Heavy-chain variants of an antibody Fv modelled against a DUF721 domain-containing protein

The surface covered by this binder lies mostly on helices of a DUF721 domain-containing protein from a Saprospiraceae bacterium, and it mixes nonpolar side chains with polar and charged ones. The binder is an antibody Fv, a paired heavy-chain and light-chain variable domain. Both the structures and the outcomes described here were computed, not measured, so every statement about binding is a prediction. Residues are numbered sequentially along each chain as shown, not by an antibody numbering scheme.

Target sequence: MKEEDQKIKGIIGKIFQKEDKLSRVYNNFSIDQIWRDTFGNVISNYTTSVKYYKGTLTVYISSAPLRQELDMSKDSVVKKLNAALKYKKVEKLVIR

Starting design: VH: QVQLQESGPGLVKPSETLSLTCAVSGYSILGLSQLGWIRQPPGKGLEWIGSITVEGSANYNPSLKSRVTISVDTSKNQFSLKLSSVTAADTAVYYCAGIHFLTSNAWNWGQGTLVTVSS VL: QSVLTQPPSVSAAPGQKVTISCSGSSSNIGSNDVSWYQQLPGTAPKLLIYDNSERASGIPDRFSGSKSGTSATLGITGLQTGDEADYYCGTWDSSGRYVFGGGTKLEIK

Co-folded model of the target and the binder:
């Protein structure tokens, strides 16, 4: 389980490094999975979608109180997420 | 920031049910990945009673499992403990606690409330 | 006996350094991150260290944590009389329980 997760994160990192147009589809899928794995089941269950474009990560949260808590912690959320990605790809977080 | 506060009777008779509520303020309970109860008998160490997620998935200390229920009410930003059939051995300070989604597997503690089981 | 083993007590002089050990197994410390808590006399426990080595908000850098294999260590430098307290380690185990060490009383002499 943990070893398989590390392999997946490694593969995702190699895709990001190549930076081609085809990798945009993979970036959105991989960041969605990393978001859900990083912050656990409660946040995952309230996350309706995750979108990534040119350094901006937009997450859609179905709970207004949870949106407020995430918004107040943006910097720490970005730091934790980039550590999980092993590449500093997220520059800005938008909570919607 | 996150404030947790226990409330409930400080004195409970043997064989009755100990019932406590934890009120979470300054923070949404949805930002806590685990909601837990931990107790400490006077002069002794910490004992995890159990925990629950906001979706209702609970885990209990096997030594207490048959007597423990933990519940959550997200609309009130609260969670609770019921411990049935208490004896003098259940006399302890009871803490509610939460695990913040950013601090992983670490408890943030309420102030604690002493519950004495006595006739 | 506690699932996680800590020395019952340690002592040192003001300004000195101590370490407090926490020994577990592959099913707890070996698989999960360790947290440390300080309990001053008559108060609730307070989070010191999470994720093995990360300091909680407001905790001075003279408190440090580390993990190696199935053991964890809390380090405190520049000891002050206000550090006299009980210290607990804690972690999840493979069965979904949270387990604590038995606690270590730090005496400042």
């Amino acid at each position: 389980m943990k070893e398989e997760d590390q392999k997946i994160k490694g593969i995702i990192g190699k895709i990001f490094q190549k930076e081609d147009k085809l990798s945009r589809v993979y970036n959105n899928f991989s960041i969605d999975q990393i978001w859900r794995d990083t912050f656990g089941n409660v946040i995952s269950n309230y996350t309706t979608s995750v979108k990534y474009y040119k350094g901006t990560l937009t997450v859609y949260i179905s709970s207004a109180p949870l949106r407020q808590e995430l918004d107040m912690s943006k910097d720490s959320v970005v730091k934790k997420l980039n550590a999980a990605l092993k590449y500093k790809k997220v520059e800005k977080l938008v909570i919607r | 920031q996150v404030q947790l506060q226990e409330s409930g009777p400080g004195l409970v008779k043997p064989s009755e049910t100990l019932s406590l509520t934890c009120a979470v303020s300054g923070y949404s309970i949805l930002g806590l990945s685990q909601l837990g109860w931990i107790r400490q008998p006077p002069g002794k160490g910490l004992e995890w009673i159990g925990s629950i997620t906001v979706e209702g998935s609970a885990n209990y200390n096997p030594s207490l499992k048959s007597r423990v229920t933990i519940s959550v009410d997200t609309s009130k930003n609260q969670f609770s403990l019921k411990l049935s059939s208490v004896t003098a051995a259940d006399t302890a300070v009871y803490y509610c606690a939460g695990i913040h989604f950013l601090t992983s597997n670490a408890w943030n503690w309420g102030q604690g409330t002493l519950v004495t089981v006595s006739s | 006996q506690s699932v996680l083993t800590q020395p019952p007590s340690v002592s040192a002089a003001p300004g000195q350094k101590v370490t407090i050990s926490c020994s577990g197994s592959s099913s707890n410390i070996g698989s999960n991150d360790v947290s440390w808590y300080q309990q001053l006399p008559g108060t609730a426990p307070k989070l010191l260290i999470y994720d093995n080595s990360e300091r909680a908000s407001g905790i001075p850098d003279r408190f440090s944590g580390s993990k190696s294999g199935t053991s964890a260590t809390l380090g405190i430098t520049g000891l002050q009389t206000g550090d006299e307290a009980d210290y607990y380690c804690g972690t999840w185990d493979s069965s979904g329980r949270y387990v604590f060490g038995g606690g270590t009383k730090l005496e400042i002499k």

In the starting model, all the main contacts came from the heavy chain. In its first loop, Y27 lay against target E69, S28 touched target P65 and made a backbone hydrogen bond to E69, and L30 met target Y46. In the second loop, V54 and E55 both touched target V42, and E55 also hydrogen-bonded to target N45. In the third loop, F101 sat among target F39, I43, L70 and V77, while L102 touched target S76 and V77 and made a backbone hydrogen bond to target K80. Each variant below carried one mutation and was compared with the running best, which at first was this design.

The first variant carried heavy-chain Y27N, and it was more likely to bind than the starting design, by the model, so it became the running best. Y27 had only rested against target E69. N27 kept that contact and added a hydrogen bond to the same residue. A plausible reason is polarity: an amide side chain can pair with a carboxylate more fully than a mostly aromatic one.

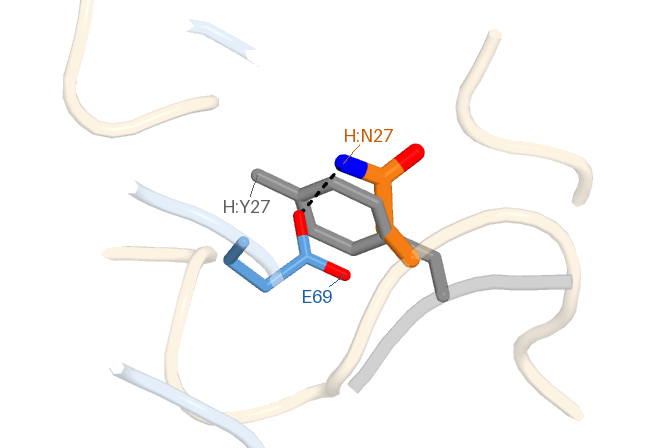
Close-up of heavy-chain Y27N with target E69; the old side chain is gray, the new one orange and the target residue blue. The close-ups each come from a single predicted structure, whose polar contacts are dashed; the text follows the consensus of the predictions, so the two can differ.

Heavy-chain F101I, in the third loop, scored far below the running best and was dropped. F101 had been in contact with target F39, I43, L70 and V77, all nonpolar. With isoleucine the model did not settle on a reliable placement, so no new contacts can be read. Isoleucine is also nonpolar, which suggests that the size and aromatic ring of phenylalanine mattered here, beyond its greasiness.

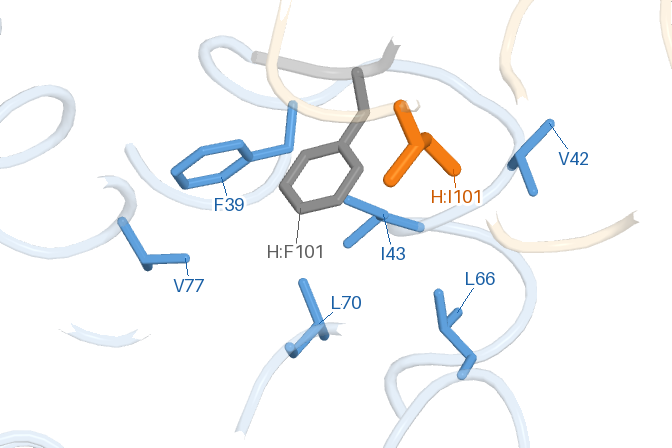
Close-up of heavy-chain F101I with target F39, V42, I43, L66, L70 and V77.

Heavy-chain E55K, in the second loop, was less likely to bind, by the model, and the running best stood. E55 had hydrogen-bonded to target N45; K55 merely lay against that residue. The neighboring target residues N41 and V42 are uncharged, so a long, positively charged side chain may have found little there to pair with.

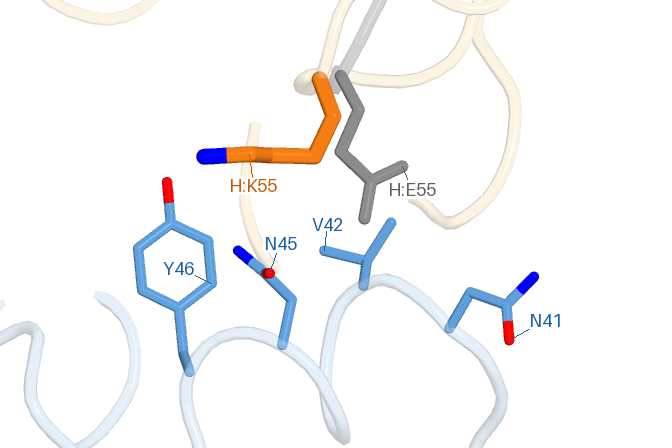
Close-up of heavy-chain E55K with target N41, V42, N45 and Y46.

Heavy-chain L102K scored below the running best and was not kept. L102 had touched target F39, S76 and V77; K102 kept only S76, along with the backbone hydrogen bond to target K80. There were gains elsewhere: heavy-chain F101 reached target E69 and made its own backbone hydrogen bond to K80, and light-chain E54 formed a salt bridge with target K79. These did not rescue the prediction, perhaps because a charged side chain is a poor partner for nonpolar F39 and V77.

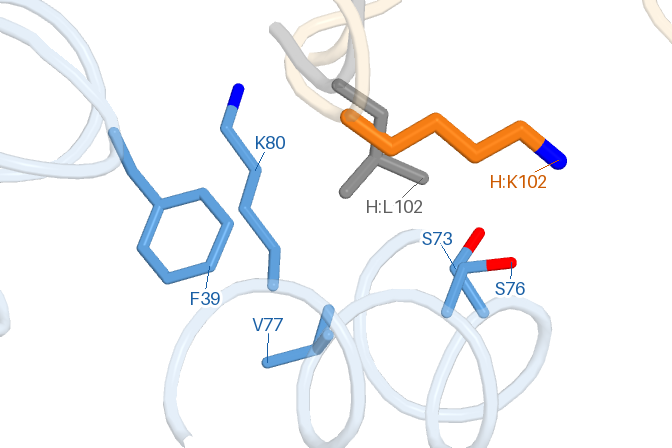
Close-up of heavy-chain L102K with target F39, S73, S76, V77 and K80.

Heavy-chain F101S was far less likely to bind than the running best, by the model, and was set aside. The phenylalanine's contacts with target F39, I43, L70 and V77 had no dependable counterpart, since the predicted placement was again unreliable. Serine is small and polar, so it probably could not fill the space or satisfy the nonpolar surroundings.

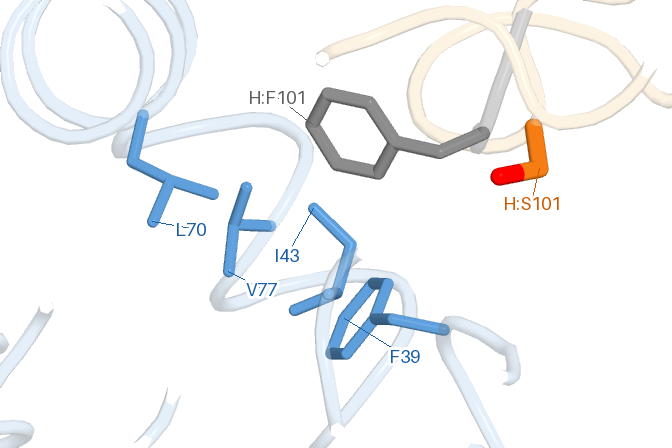
Heavy-chain F101S laid onto the earlier design's pose, with target F39, I43, L70 and V77.

Heavy-chain E55W also scored below the running best, which was left unchanged. The hydrogen bond from E55 to target N45 was gone, yet W55 touched target N41, V42 and N45, a broader set of neighbors. The contact list therefore does not account for the drop; the sheer bulk of tryptophan is one possible cause.

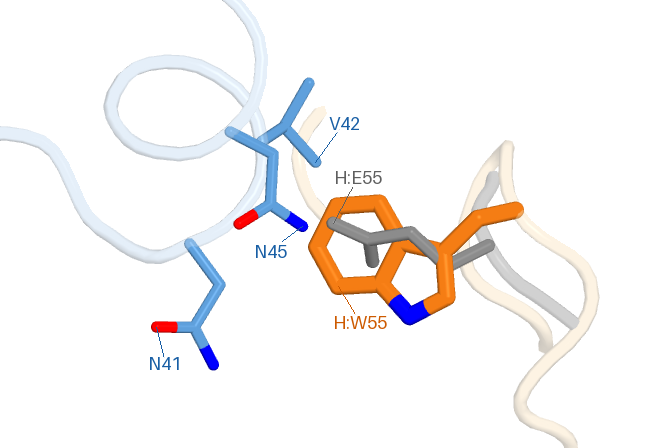
Close-up of heavy-chain E55W with target N41, V42 and N45.

Heavy-chain F101R fell far below the running best and was discarded. F101 had occupied the nonpolar site formed by target F39, I43, L70 and V77, and arginine gave no trustworthy placement there. Its length does not make up for its positive charge, which is likely to be costly among nonpolar side chains.

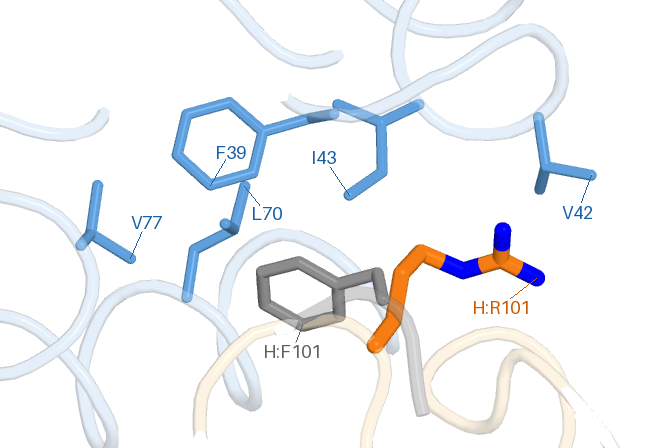
Close-up of heavy-chain F101R with target F39, V42, I43, L70 and V77.

Heavy-chain S104P, further along the third loop, scored about level with the running best and was not carried forward. S104 had made only marginal contact with target K80, and P104 did the same. Heavy-chain H100 gained a hydrogen bond to target E69, but with no visible benefit to the prediction. A position so lightly engaged would be expected to have little influence.

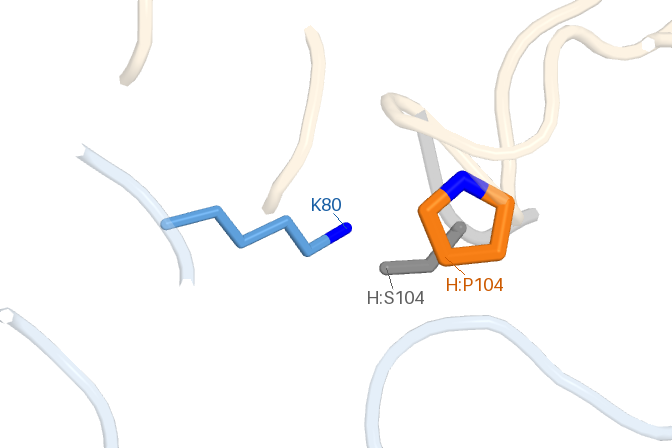
Close-up of heavy-chain S104P with target K80.

Heavy-chain L30S, in the first loop, was less likely to bind, by the model, and the running best stayed in place. L30 had rested on target Y46; S30 lost that and came only marginally near target V42, P65 and L66. Nearby, heavy-chain T53 picked up contact with V42 while heavy-chain V54 lost its own. Serine is probably too small and too polar to replace leucine against this largely nonpolar group.

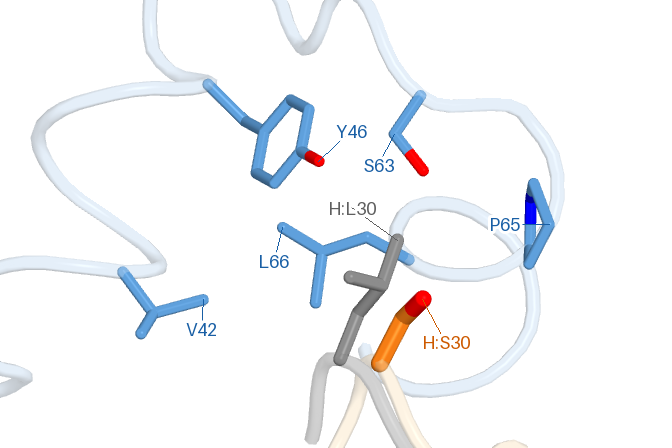
Close-up of heavy-chain L30S with target V42, Y46, S63, P65 and L66.

Heavy-chain F101Q scored far below the running best and was rejected. Here too the phenylalanine's contacts with target F39, I43, L70 and V77 were replaced by a placement too uncertain to interpret. Glutamine is uncharged but polar, and its amide probably suits nonpolar neighbors badly.

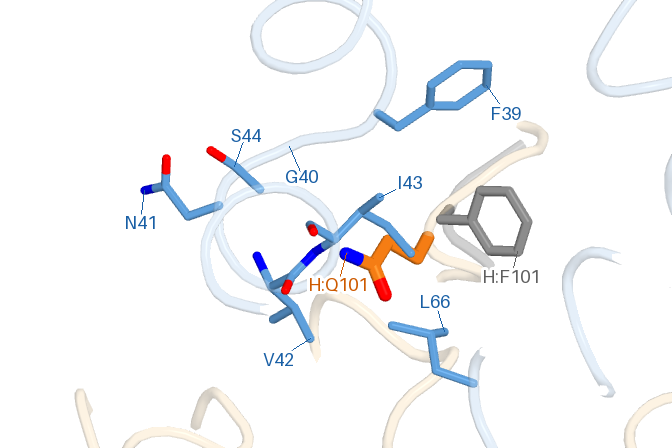
Heavy-chain F101Q laid onto the earlier design's pose, with target F39, G40, N41, V42, I43, S44 and L66.

Heavy-chain F101L was far less likely to bind than the running best, by the model, and did not replace it. Leucine is nonpolar and of fair size, yet the model gave no reliable placement to set against the phenylalanine's contacts with target F39, I43, L70 and V77. What leucine lacks is the flat aromatic ring, which may be what this site rewards.

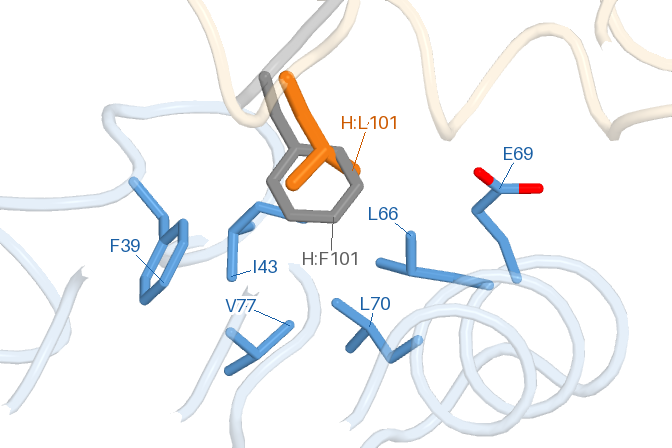
Close-up of heavy-chain F101L with target F39, I43, L66, E69, L70 and V77.

Heavy-chain G26F, at the start of the first loop, scored above the running best and took its place, joining Y27N. G26 had only grazed target M72, and F26 made no lasting contact with the target at all. The contacts therefore do not explain the gain. An indirect effect on the loop is possible, but nothing in the model's contacts demonstrates it.

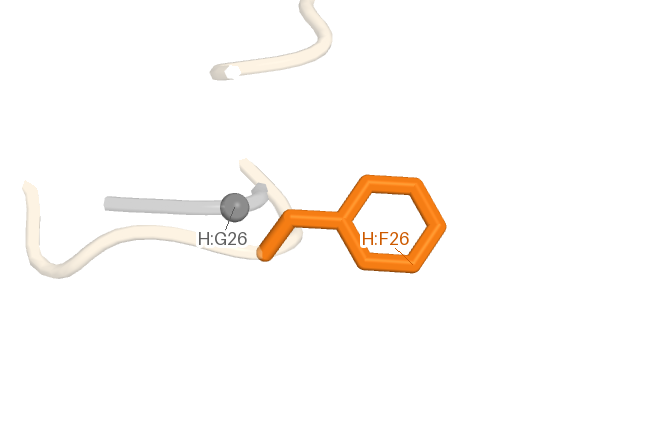
Close-up of heavy-chain G26F, with no target residue close enough to be drawn.

Heavy-chain E55L was far more likely to bind than the running best, by the model, and became the new one, now carrying Y27N, G26F and E55L. E55 had touched target V42 and N45 and hydrogen-bonded to N45. L55 gave up the hydrogen bond but touched target N41, V42 and N45. A compact nonpolar side chain may simply suit V42 better than a charged one. W55 had reached the same three residues without benefit, though before G26F was present, so size or background could account for the difference.

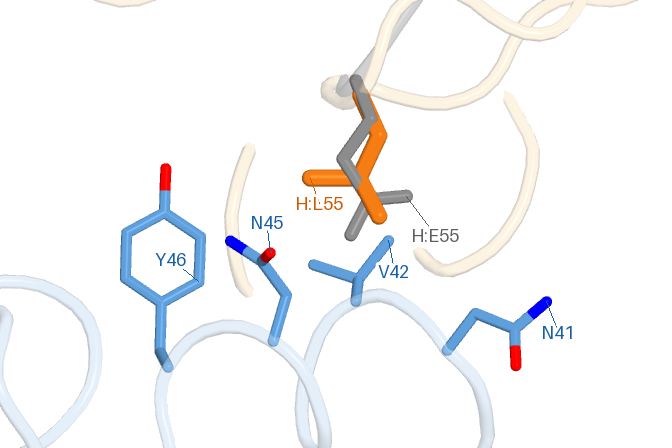
Close-up of heavy-chain E55L with target N41, V42, N45 and Y46.

Heavy-chain S28D came out about even with the running best and was not adopted. S28 had touched target E69 and hydrogen-bonded to it through its backbone. D28 kept both and added contact with target P65. Because the hydrogen bond comes from the backbone, it could survive the change of side chain, which may be why so little shifted.

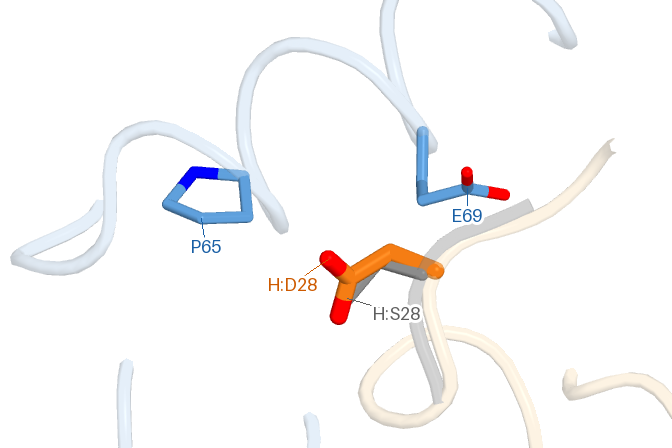
Close-up of heavy-chain S28D with target P65 and E69.

Heavy-chain V54M, in the second loop, scored far below the running best and was abandoned. M54 still touched target V42, as V54 had, but heavy-chain L30 lost its contact with target L66. That single loss seems small beside so large a drop. Methionine is longer than valine and may have disturbed the fit, though the contacts leave this unsettled.

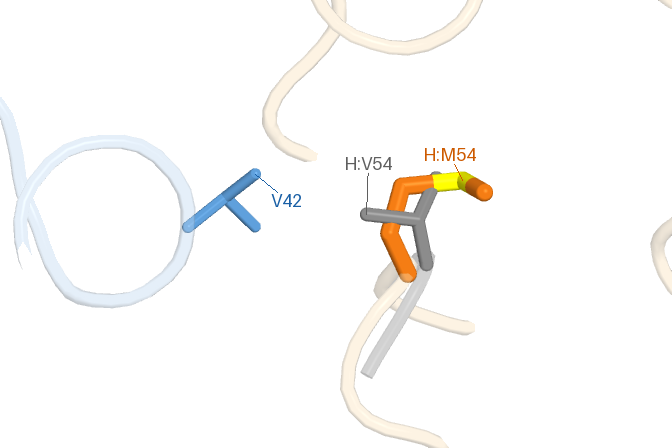
Close-up of heavy-chain V54M with target V42.

Heavy-chain S33D was less likely to bind, by the model, and the running best was retained. S33 had only skimmed target V42, whereas D33 hydrogen-bonded to the backbone of target N41 and V42, and heavy-chain F101 gained a backbone hydrogen bond to target K80. On contacts alone this looks like an improvement, so they do not explain the result. The cost of burying a negative charge is one possibility.

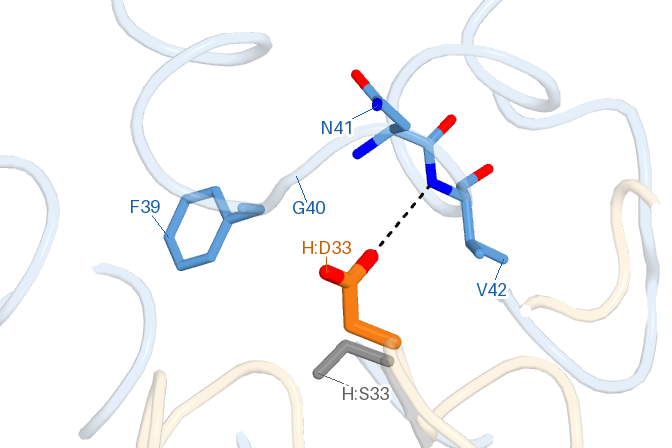
Close-up of heavy-chain S33D with target F39, G40, N41 and V42.

Heavy-chain F101I was modelled again, this time with G26F and E55L also in place, and it once more scored far below the running best. F101 had still been touching target F39, I43, L70 and V77, and isoleucine again produced no dependable placement. The changes made elsewhere did not compensate for losing the aromatic ring, in keeping with the earlier result.

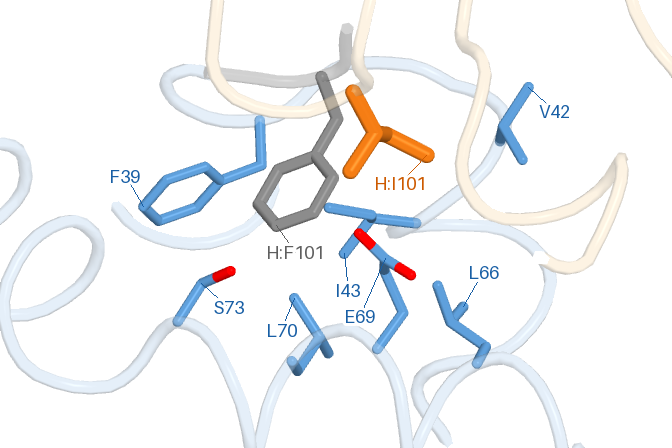
Close-up of heavy-chain F101I in the later background, with target F39, V42, I43, L66, E69, L70 and S73.

The overall best design was therefore the starting antibody with heavy-chain G26F, Y27N and E55L, and it was predicted to be far more likely to bind than the start.

Final design: VH: QVQLQESGPGLVKPSETLSLTCAVSFNSILGLSQLGWIRQPPGKGLEWIGSITVLGSANYNPSLKSRVTISVDTSKNQFSLKLSSVTAADTAVYYCAGIHFLTSNAWNWGQGTLVTVSS VL: QSVLTQPPSVSAAPGQKVTISCSGSSSNIGSNDVSWYQQLPGTAPKLLIYDNSERASGIPDRFSGSKSGTSATLGITGLQTGDEADYYCGTWDSSGRYVFGGGTKLEIK

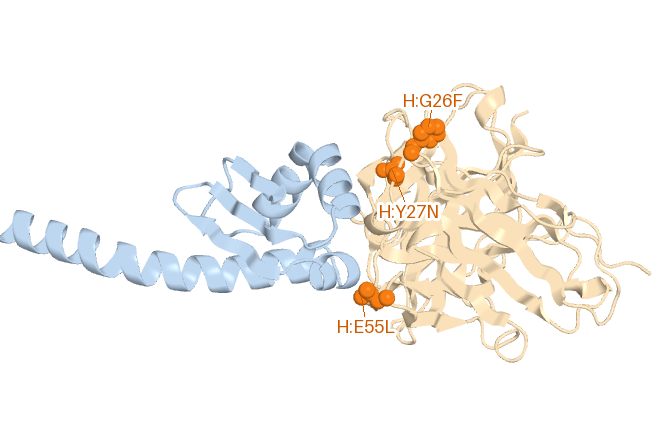
The whole final complex, with the target pale blue, the binder pale orange, and the side chains that differ from the start shown as orange spheres.

What the predictions favor on this target is a heavy chain whose third loop places an aromatic side chain among target F39, I43, L70 and V77. Phenylalanine at position 101 did this, and isoleucine, leucine, serine, glutamine and arginine all fared far worse; other aromatic residues were not tried. Next to it, position 102 favors leucine over lysine, beside target S76 and V77. Position 30 favors leucine over serine, near target Y46 and L66, and position 54 favors valine over the longer methionine against target V42. At position 55, facing target N41, V42 and N45, leucine was the best choice seen; lysine and tryptophan are better avoided, with the caution that they were modelled in an earlier background. Target E69 is best met by a polar, uncharged side chain at position 27, where asparagine improved on tyrosine, and by the backbone of position 28, whose side chain seems to matter less. Phenylalanine at position 26 helped for reasons the contacts do not reveal. The results for W55 and D33 carry a broader caution: added contacts or hydrogen bonds did not by themselves make a better predicted binder.